# A minibinder against an Actinomycetes carrier domain-containing protein

Target sequence: MSELTTETPQPATAEVIEWLRGRVAAQTGRAAEEIAPDVPLNNYGLDSVYVLGLCAEIEDHYGIEVEPTIMWDNTSLAPLADALLPLIAAR

Starting binder sequence: SRYLLRTLTSATERLAGVLAAGRYDKRRFERIVDEIISILERLVRAGGPDVQIGREFLAHFKRARAHADHPEEVTNASKVRVTVGFFRWLQ

Here is the predicted structure of the unmutated complex.
Amino acid sequence: MSELTTETPQPATAEVIEWLRGRVAAQTGRAAEEIAPDVPLNNYGLDSVYVLGLCAEIEDHYGIEVEPTIMWDNTSLAPLADALLPLIAAR
Amino acid sequence: SRYLLRTLTSATERLAGVLAAGRYDKRRFERIVDEIISILERLVRAGGPDVQIGREFLAHFKRARAHADHPEEVTNASKVRVTVGFFRWLQ
Repeated sequence: MSELTTETPQPATAEVIEWLRGRVAAQTGRAAEEIAPDVPLNNYGLDSVYVLGLCAEIEDHYGIEVEPTIMWDNTSLAPLADALLPLIAAR
Repeated sequence: SRYLLRTLTSATERLAGVLAAGRYDKRRFERIVDEIISILERLVRAGGPDVQIGREFLAHFKRARAHADHPEEVTNASKVRVTVGFFRWLQ
């Protein structure tokens, strides 16, 4: 039986951004539209504990391992999603 | 100080073990979290470049201590393992 794998479940960058935006919106009580993908997360009052917690949530959601330095190198959602895509692809 | 960071990392590794175990041992959770809080209080008192991160984690583990009946509301094994990696990186 052939698998239909060529068009399945590698997320687009926009899908990763949207998932991340939803997590930040839930944490901050803001509407997702208020979370700009190019604004550093600490501008929303999120601290180091949250950032590491988000790292763990990313690992669990996508089934990948994420070095914590990625979270510090990519402080807003768009560059973070871009950094995550290769890791998600290689899972 | 390096000694305190090593001791913090070791205690946090043991906490990950408690949360990953098949049976939740509340007394061990409480003892280890109290140990982590004590180490973090010493790190904050000593000062240095990581004092603000220390305060953030101190507040976090005090909250975890207060939620010892339902620690999943505050933390889990995945979050603690990422935290261990971060504390190692600080050394």

The site on this carrier domain-containing protein was mostly helical. Target residues Val49, Leu52, Cys55, Ala56, Pro68 and Trp72 formed a nonpolar patch, accompanied by the acidic Asp47, Glu57, Glu59, Asp60 and Glu65. The starting binder met the site with helices 3 and 4.

All structures and binding outcomes here were computed predictions, not experimental measurements. Each mutant was made from the running best and compared with it.

## Helix 3 at target Ser48

The first mutant changed binder glutamate 56 to leucine. The glutamate had hydrogen-bonded to the side chain and backbone of target Ser48, while lying against the like-charged Asp47. For predicted binding, the mutation was very harmful, and it was dropped. The mutant could not be placed reliably on the target, so its contacts were unknown. Losing the hydrogen bonds probably outweighed any relief of charge repulsion.

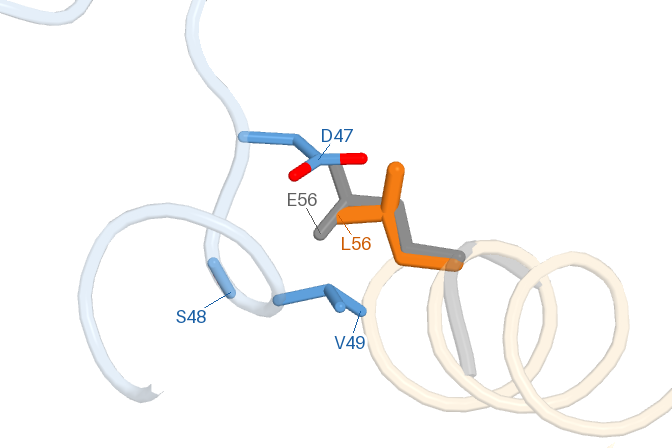
Glutamate 56 (gray) to leucine (orange), overlaid on the earlier pose, with target Asp47, Ser48 and Val49 in blue. Only one of the repeated predictions is pictured each time, with dashes for its possible hydrogen bonds; some don't hold up in repeat predictions, and the text doesn't count them.

## Helix 1 and the target-facing side of helix 4

Binder threonine 7, in helix 1, had no stable contact with the target. Put simply, changing it to alanine was predicted to leave the binder sticking much as before. Alanine made no contact either, and threonine stayed.

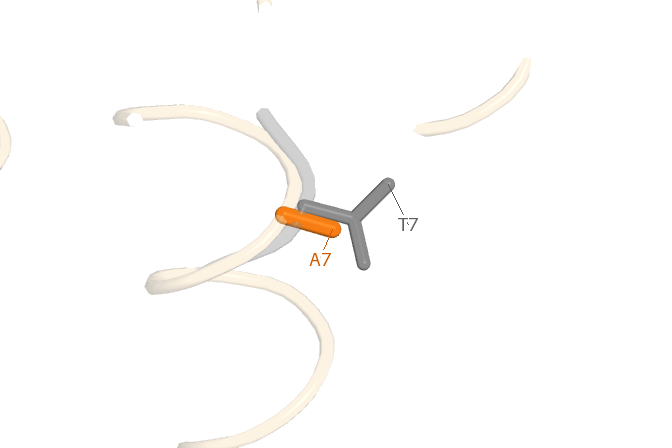
Threonine 7 to alanine, with no target residue near enough to show.

In helix 4, binder threonine 83 only grazed target Leu52. Predicted affinity after changing it to valine was reduced, and the mutation was set aside. Valine rested against Leu52 and binder Val82 reached target Pro68, but binder Lys79 lost its contact with target Ala56. These mixed shifts did not clearly explain the decline.

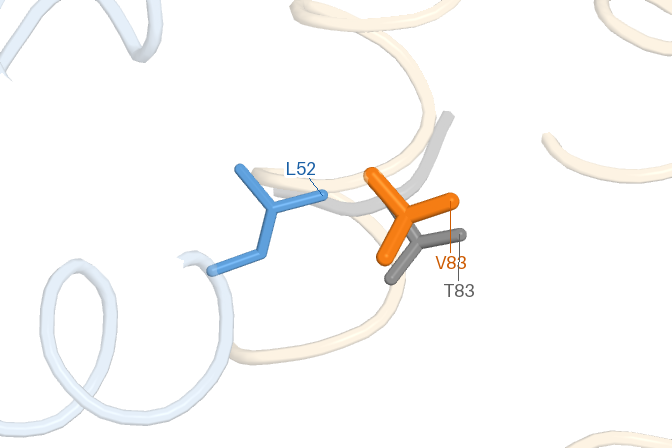
Threonine 83 to valine, beside target Leu52.

Further along helix 4, binder tryptophan 89 lay against target Thr69. In a word, the prediction for tryptophan 89 to leucine was better, and this mutant became the running best. Leucine sat against target Pro68 instead. The bulky indole may have fitted this spot less comfortably than a smaller side chain.

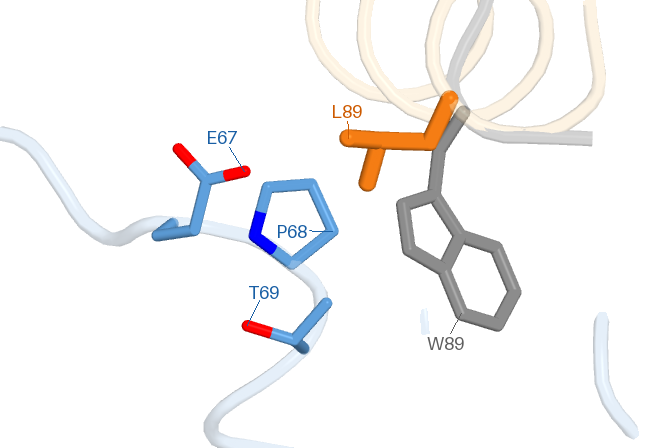
Tryptophan 89 to leucine, with target Glu67, Pro68 and Thr69.

Next came binder alanine 16 to valine, at a helix 1 position with no lasting target contact. Relative to the running best, computed affinity was neither raised nor lowered, and alanine was retained. Valine also stayed clear of the target. Binder Leu89 lost its contact with target Pro68, suggesting that this contact alone mattered little.

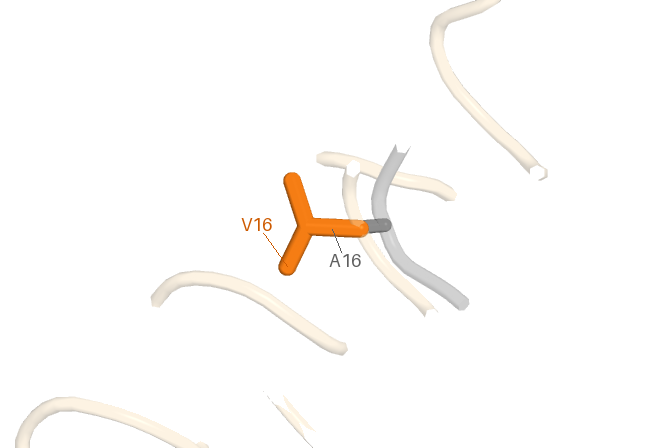
Alanine 16 to valine, with no target residue in range.

Binder glycine 85, in helix 4, had no side chain and no steady partner on the target. The prediction for glycine 85 to arginine placed it above the running best, and it was carried forward with Leu89. Arginine formed salt bridges with target Glu59 and Glu65, hydrogen-bonded to the backbone of Val66 and lay against Pro68. The gain probably came from a long, positive side chain reaching acidic groups that glycine could not.

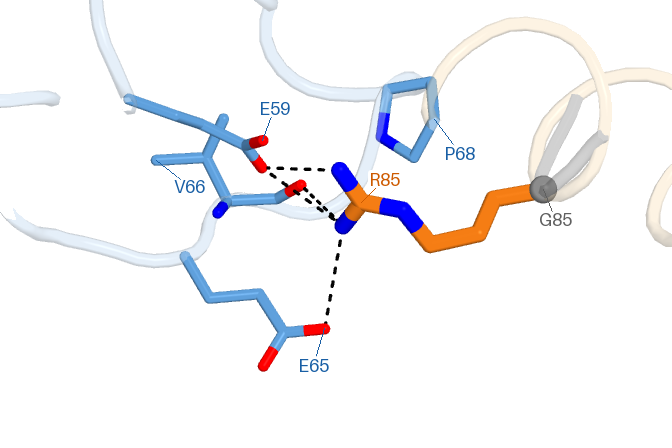
Glycine 85 to arginine, among target Glu59, Glu65, Val66 and Pro68.

Binder threonine 7, still outside the interface, was changed to glutamine. For modelled binding, this was inconsequential, and it was not kept. The longer polar side chain found no partner on the target. A salt bridge that the running best made between binder Lys79 and target Glu57 disappeared without evident cost.

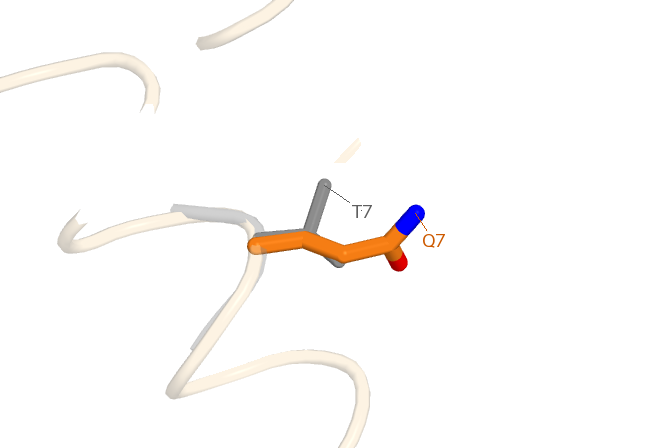
Threonine 7 to glutamine, with no target residue nearby.

Binder leucine 89 by now only brushed target Pro68 and Thr69. With leucine 89 changed to tyrosine, the binder was expected to stick about as tightly as before, so leucine remained. Tyrosine leaned on Thr69, as tryptophan had. The earlier gain therefore seemed to owe more to removing tryptophan than to switching target partners.

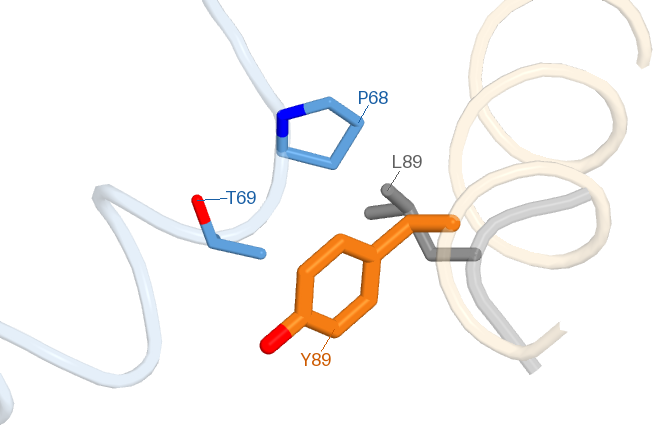
Leucine 89 to tyrosine, beside target Pro68 and Thr69.

## Helices 2 and 3

Binder arginine 31, in helix 2, made no persistent target contact. Predicted affinity after changing it to glutamate was essentially unchanged, and arginine stayed. Glutamate did not engage the target either, which probably made the charge reversal tolerable. Binder Arg85 lost its salt bridge to target Glu65 with no clear penalty.

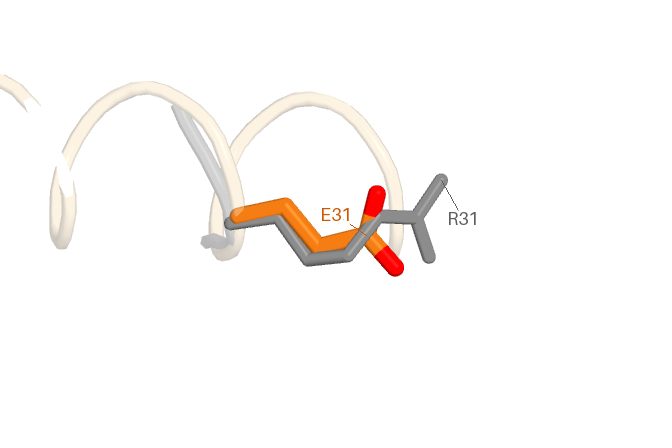
Arginine 31 to glutamate, with no target residue close enough to draw.

In helix 3, binder histidine 60 rested on target Val49. The computed verdict on histidine 60 to leucine was, in a word, worse, and histidine was kept. Leucine still touched Val49, but binder Lys79 and Arg85 lost their salt bridges to target Glu57 and Glu65, respectively. Each bridge had been lost harmlessly before. Their joint loss, or that of histidine's flat polar ring, may have mattered, but the contacts did not settle it.

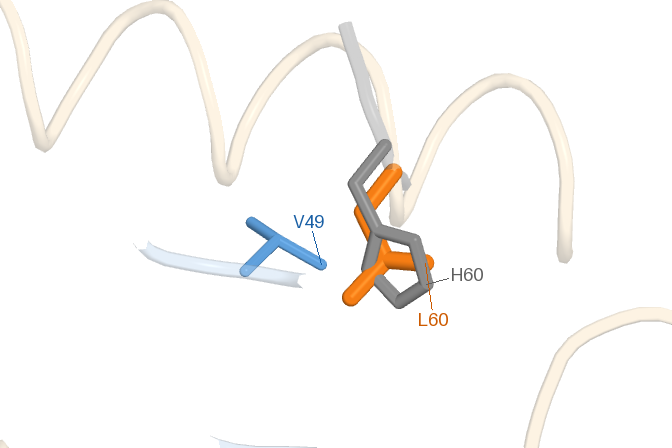
Histidine 60 to leucine, beside target Val49.

## Helix 4 from target Leu52 to the acidic residues

Binder threonine 83 to valine was tried again, now with Arg85 and Leu89 present and the threonine still just grazing target Leu52. Relative to the running best, predicted affinity neither rose nor fell, and valine was not adopted. It again settled against Leu52, while binder Lys79 lost its contacts with target Ala56 and Glu57. In neither background did a nonpolar side chain of threonine's size help.

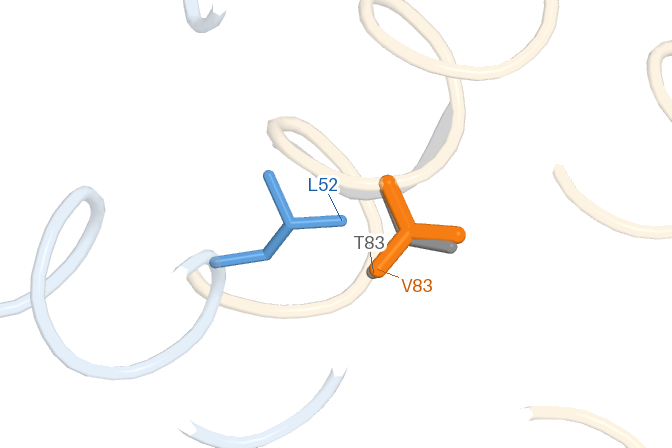
Threonine 83 to valine, next to target Leu52.

Another mutant changed the same lightly touching residue, binder threonine 83, to tyrosine. Modelling placed it above the running best, and Tyr83 was carried forward. The ring lay against both Val49 and Leu52 of the target. Its advantage was probably reach, since it covered more of the nonpolar patch than threonine or valine had.

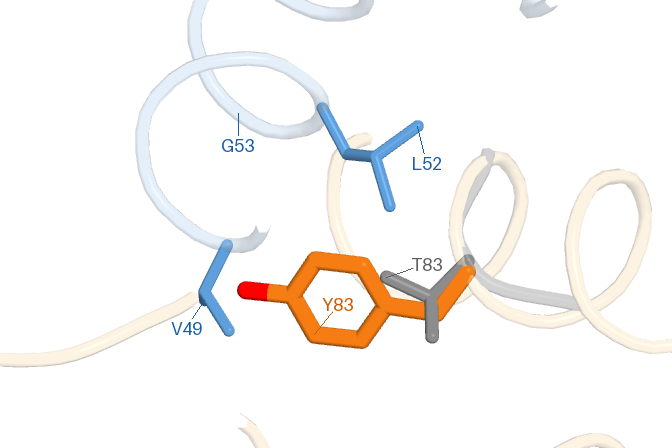
Threonine 83 to tyrosine, with target Val49, Leu52 and Gly53.

Binder arginine 85 paired with target Glu59 and Glu65 and bonded to the Val66 backbone. For predicted binding, arginine 85 to lysine made little difference, so arginine stayed. Lysine kept the Glu59 bridge and the backbone bond and touched Pro68, but missed Glu65. A long, positive hydrogen-bond donor appeared to be sufficient.

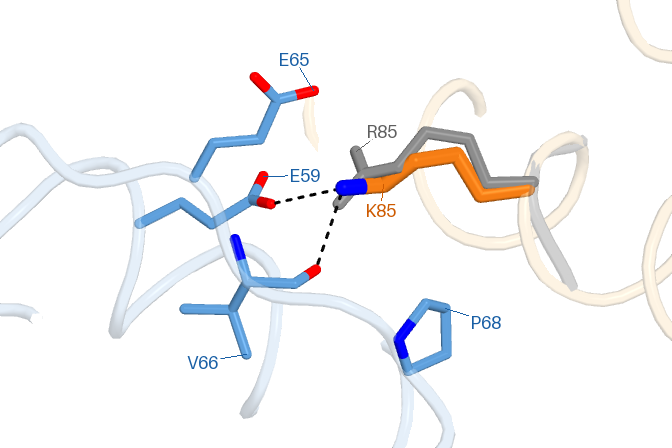
Arginine 85 to lysine, among target Glu59, Glu65, Val66 and Pro68.

Binder phenylalanine 86 nestled against target Leu52, Pro68 and Trp72. Put simply, changing it to valine left the binder's predicted grip about the same, and phenylalanine was retained. Valine touched the same residues, so an aromatic ring seemed unnecessary. Elsewhere, binder Ile53 gained contact with target Ser48, and binder Leu89 lost contact with Pro68.

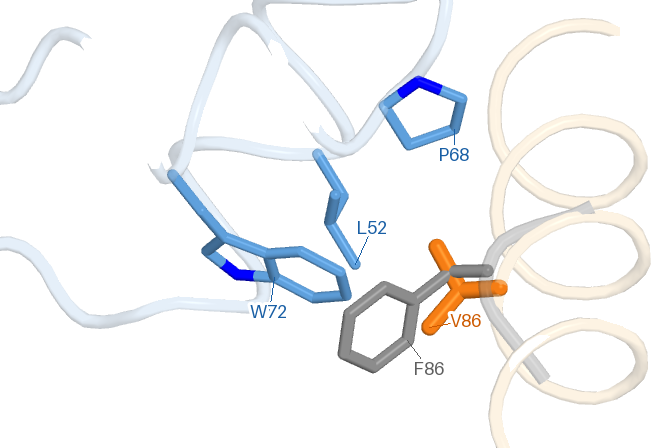
Phenylalanine 86 to valine, with target Leu52, Pro68 and Trp72.

Binder serine 78 hydrogen-bonded to target Asp60. Computed affinity after changing it to lysine was effectively unchanged, and serine stayed. Lysine lay along Asp60 and formed a salt bridge with it. The cost of ordering and desolvating a flexible side chain may have offset the charge attraction.

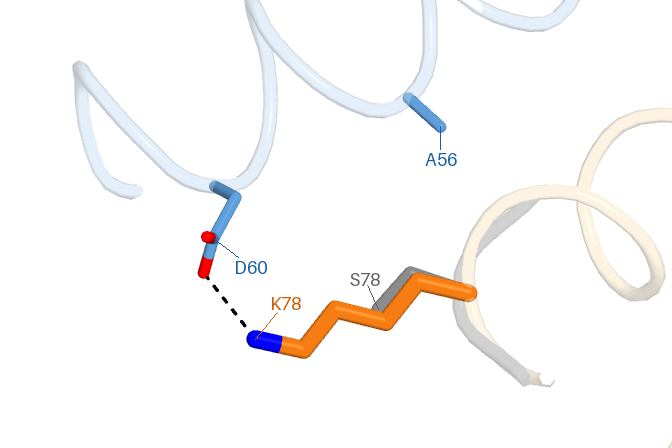
Serine 78 to lysine, near target Ala56 and Asp60.

## Helix 1 and the loop before helix 3

Binder arginine 6, in helix 1, had no regular partner on the target. The prediction for arginine 6 to glutamate was neutral, and the mutation was not kept. Glutamate made no contact either, and was presumably too far from the acidic site to be repelled.

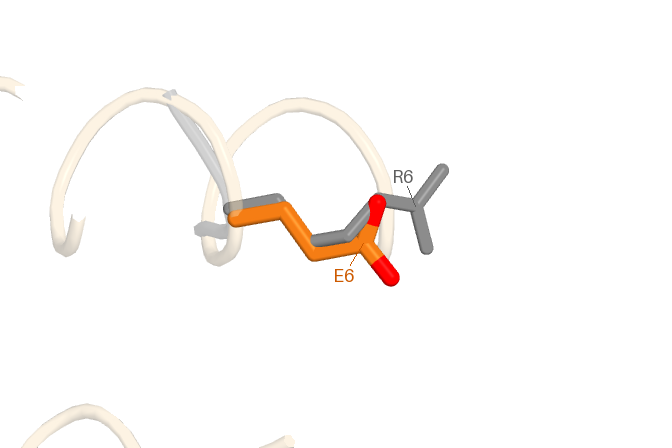
Arginine 6 to glutamate, with no target residue in range.

Binder proline 49, a loop residue with no sustained target contact, was changed to glutamate. Expected affinity was neither raised nor lowered, so proline remained. Glutamate also stayed off the target, and the loop apparently did not need proline's rigidity.

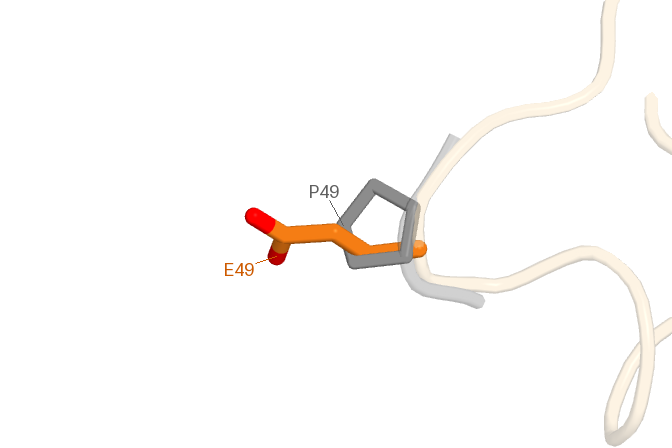
Proline 49 to glutamate, with no target residue nearby.

Binder threonine 9, in helix 1, lay outside the interface. The prediction for threonine 9 to isoleucine placed it level with the running best, and it was not adopted. Isoleucine found no target surface to cover, and binder Phe86 lost its contact with target Pro68 without apparent effect.

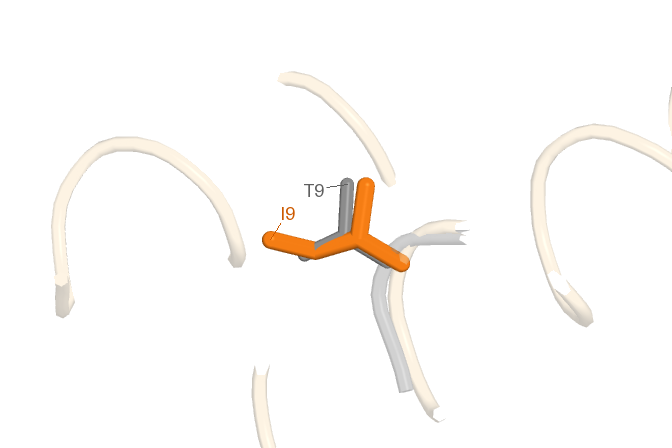
Threonine 9 to isoleucine, with no target residue near enough to show.

## The whole interface

The best design overall combined tryptophan 89 to leucine, glycine 85 to arginine and threonine 83 to tyrosine, all in helix 4. Its predicted binding was far better than that of the starting binder, and its interface was modelled with confidence.

Best design sequence: SRYLLRTLTSATERLAGVLAAGRYDKRRFERIVDEIISILERLVRAGGPDVQIGREFLAHFKRARAHADHPEEVTNASKVRVYVRFFRLLQ

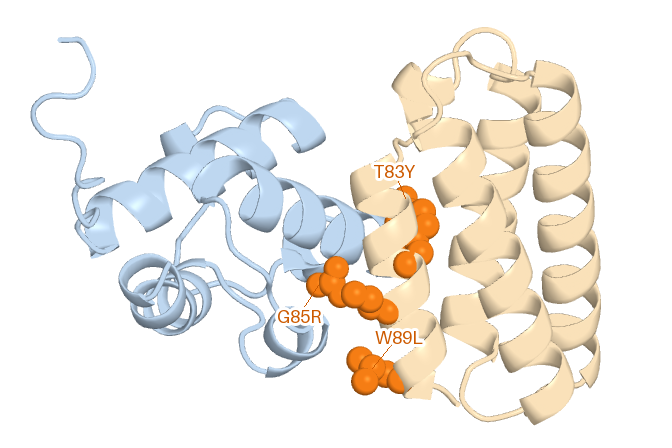
The whole final complex, with the target pale blue, the binder pale orange and side chains that differ from the start as orange spheres.

On helix 3, the predictions favored keeping binder Glu56 hydrogen-bonded to target Ser48, and binder His60 against target Val49. On helix 4, they favored tyrosine at position 83 to span target Val49 and Leu52, and arginine or lysine at 85 to reach target Glu59 and the Val66 backbone. Binder position 86 accepted phenylalanine or valine, 89 leucine or tyrosine, and 78 serine or lysine. Binder Phe57 and Val82 covered the nonpolar patch and Lys79 paired with target Glu57, although none of these was varied.

The predictions argued against leucine at binder position 56 above all, and also against leucine at 60 and tryptophan at 89. Valine at 83 was neutral at best, and mutations away from the interface brought no predicted gain.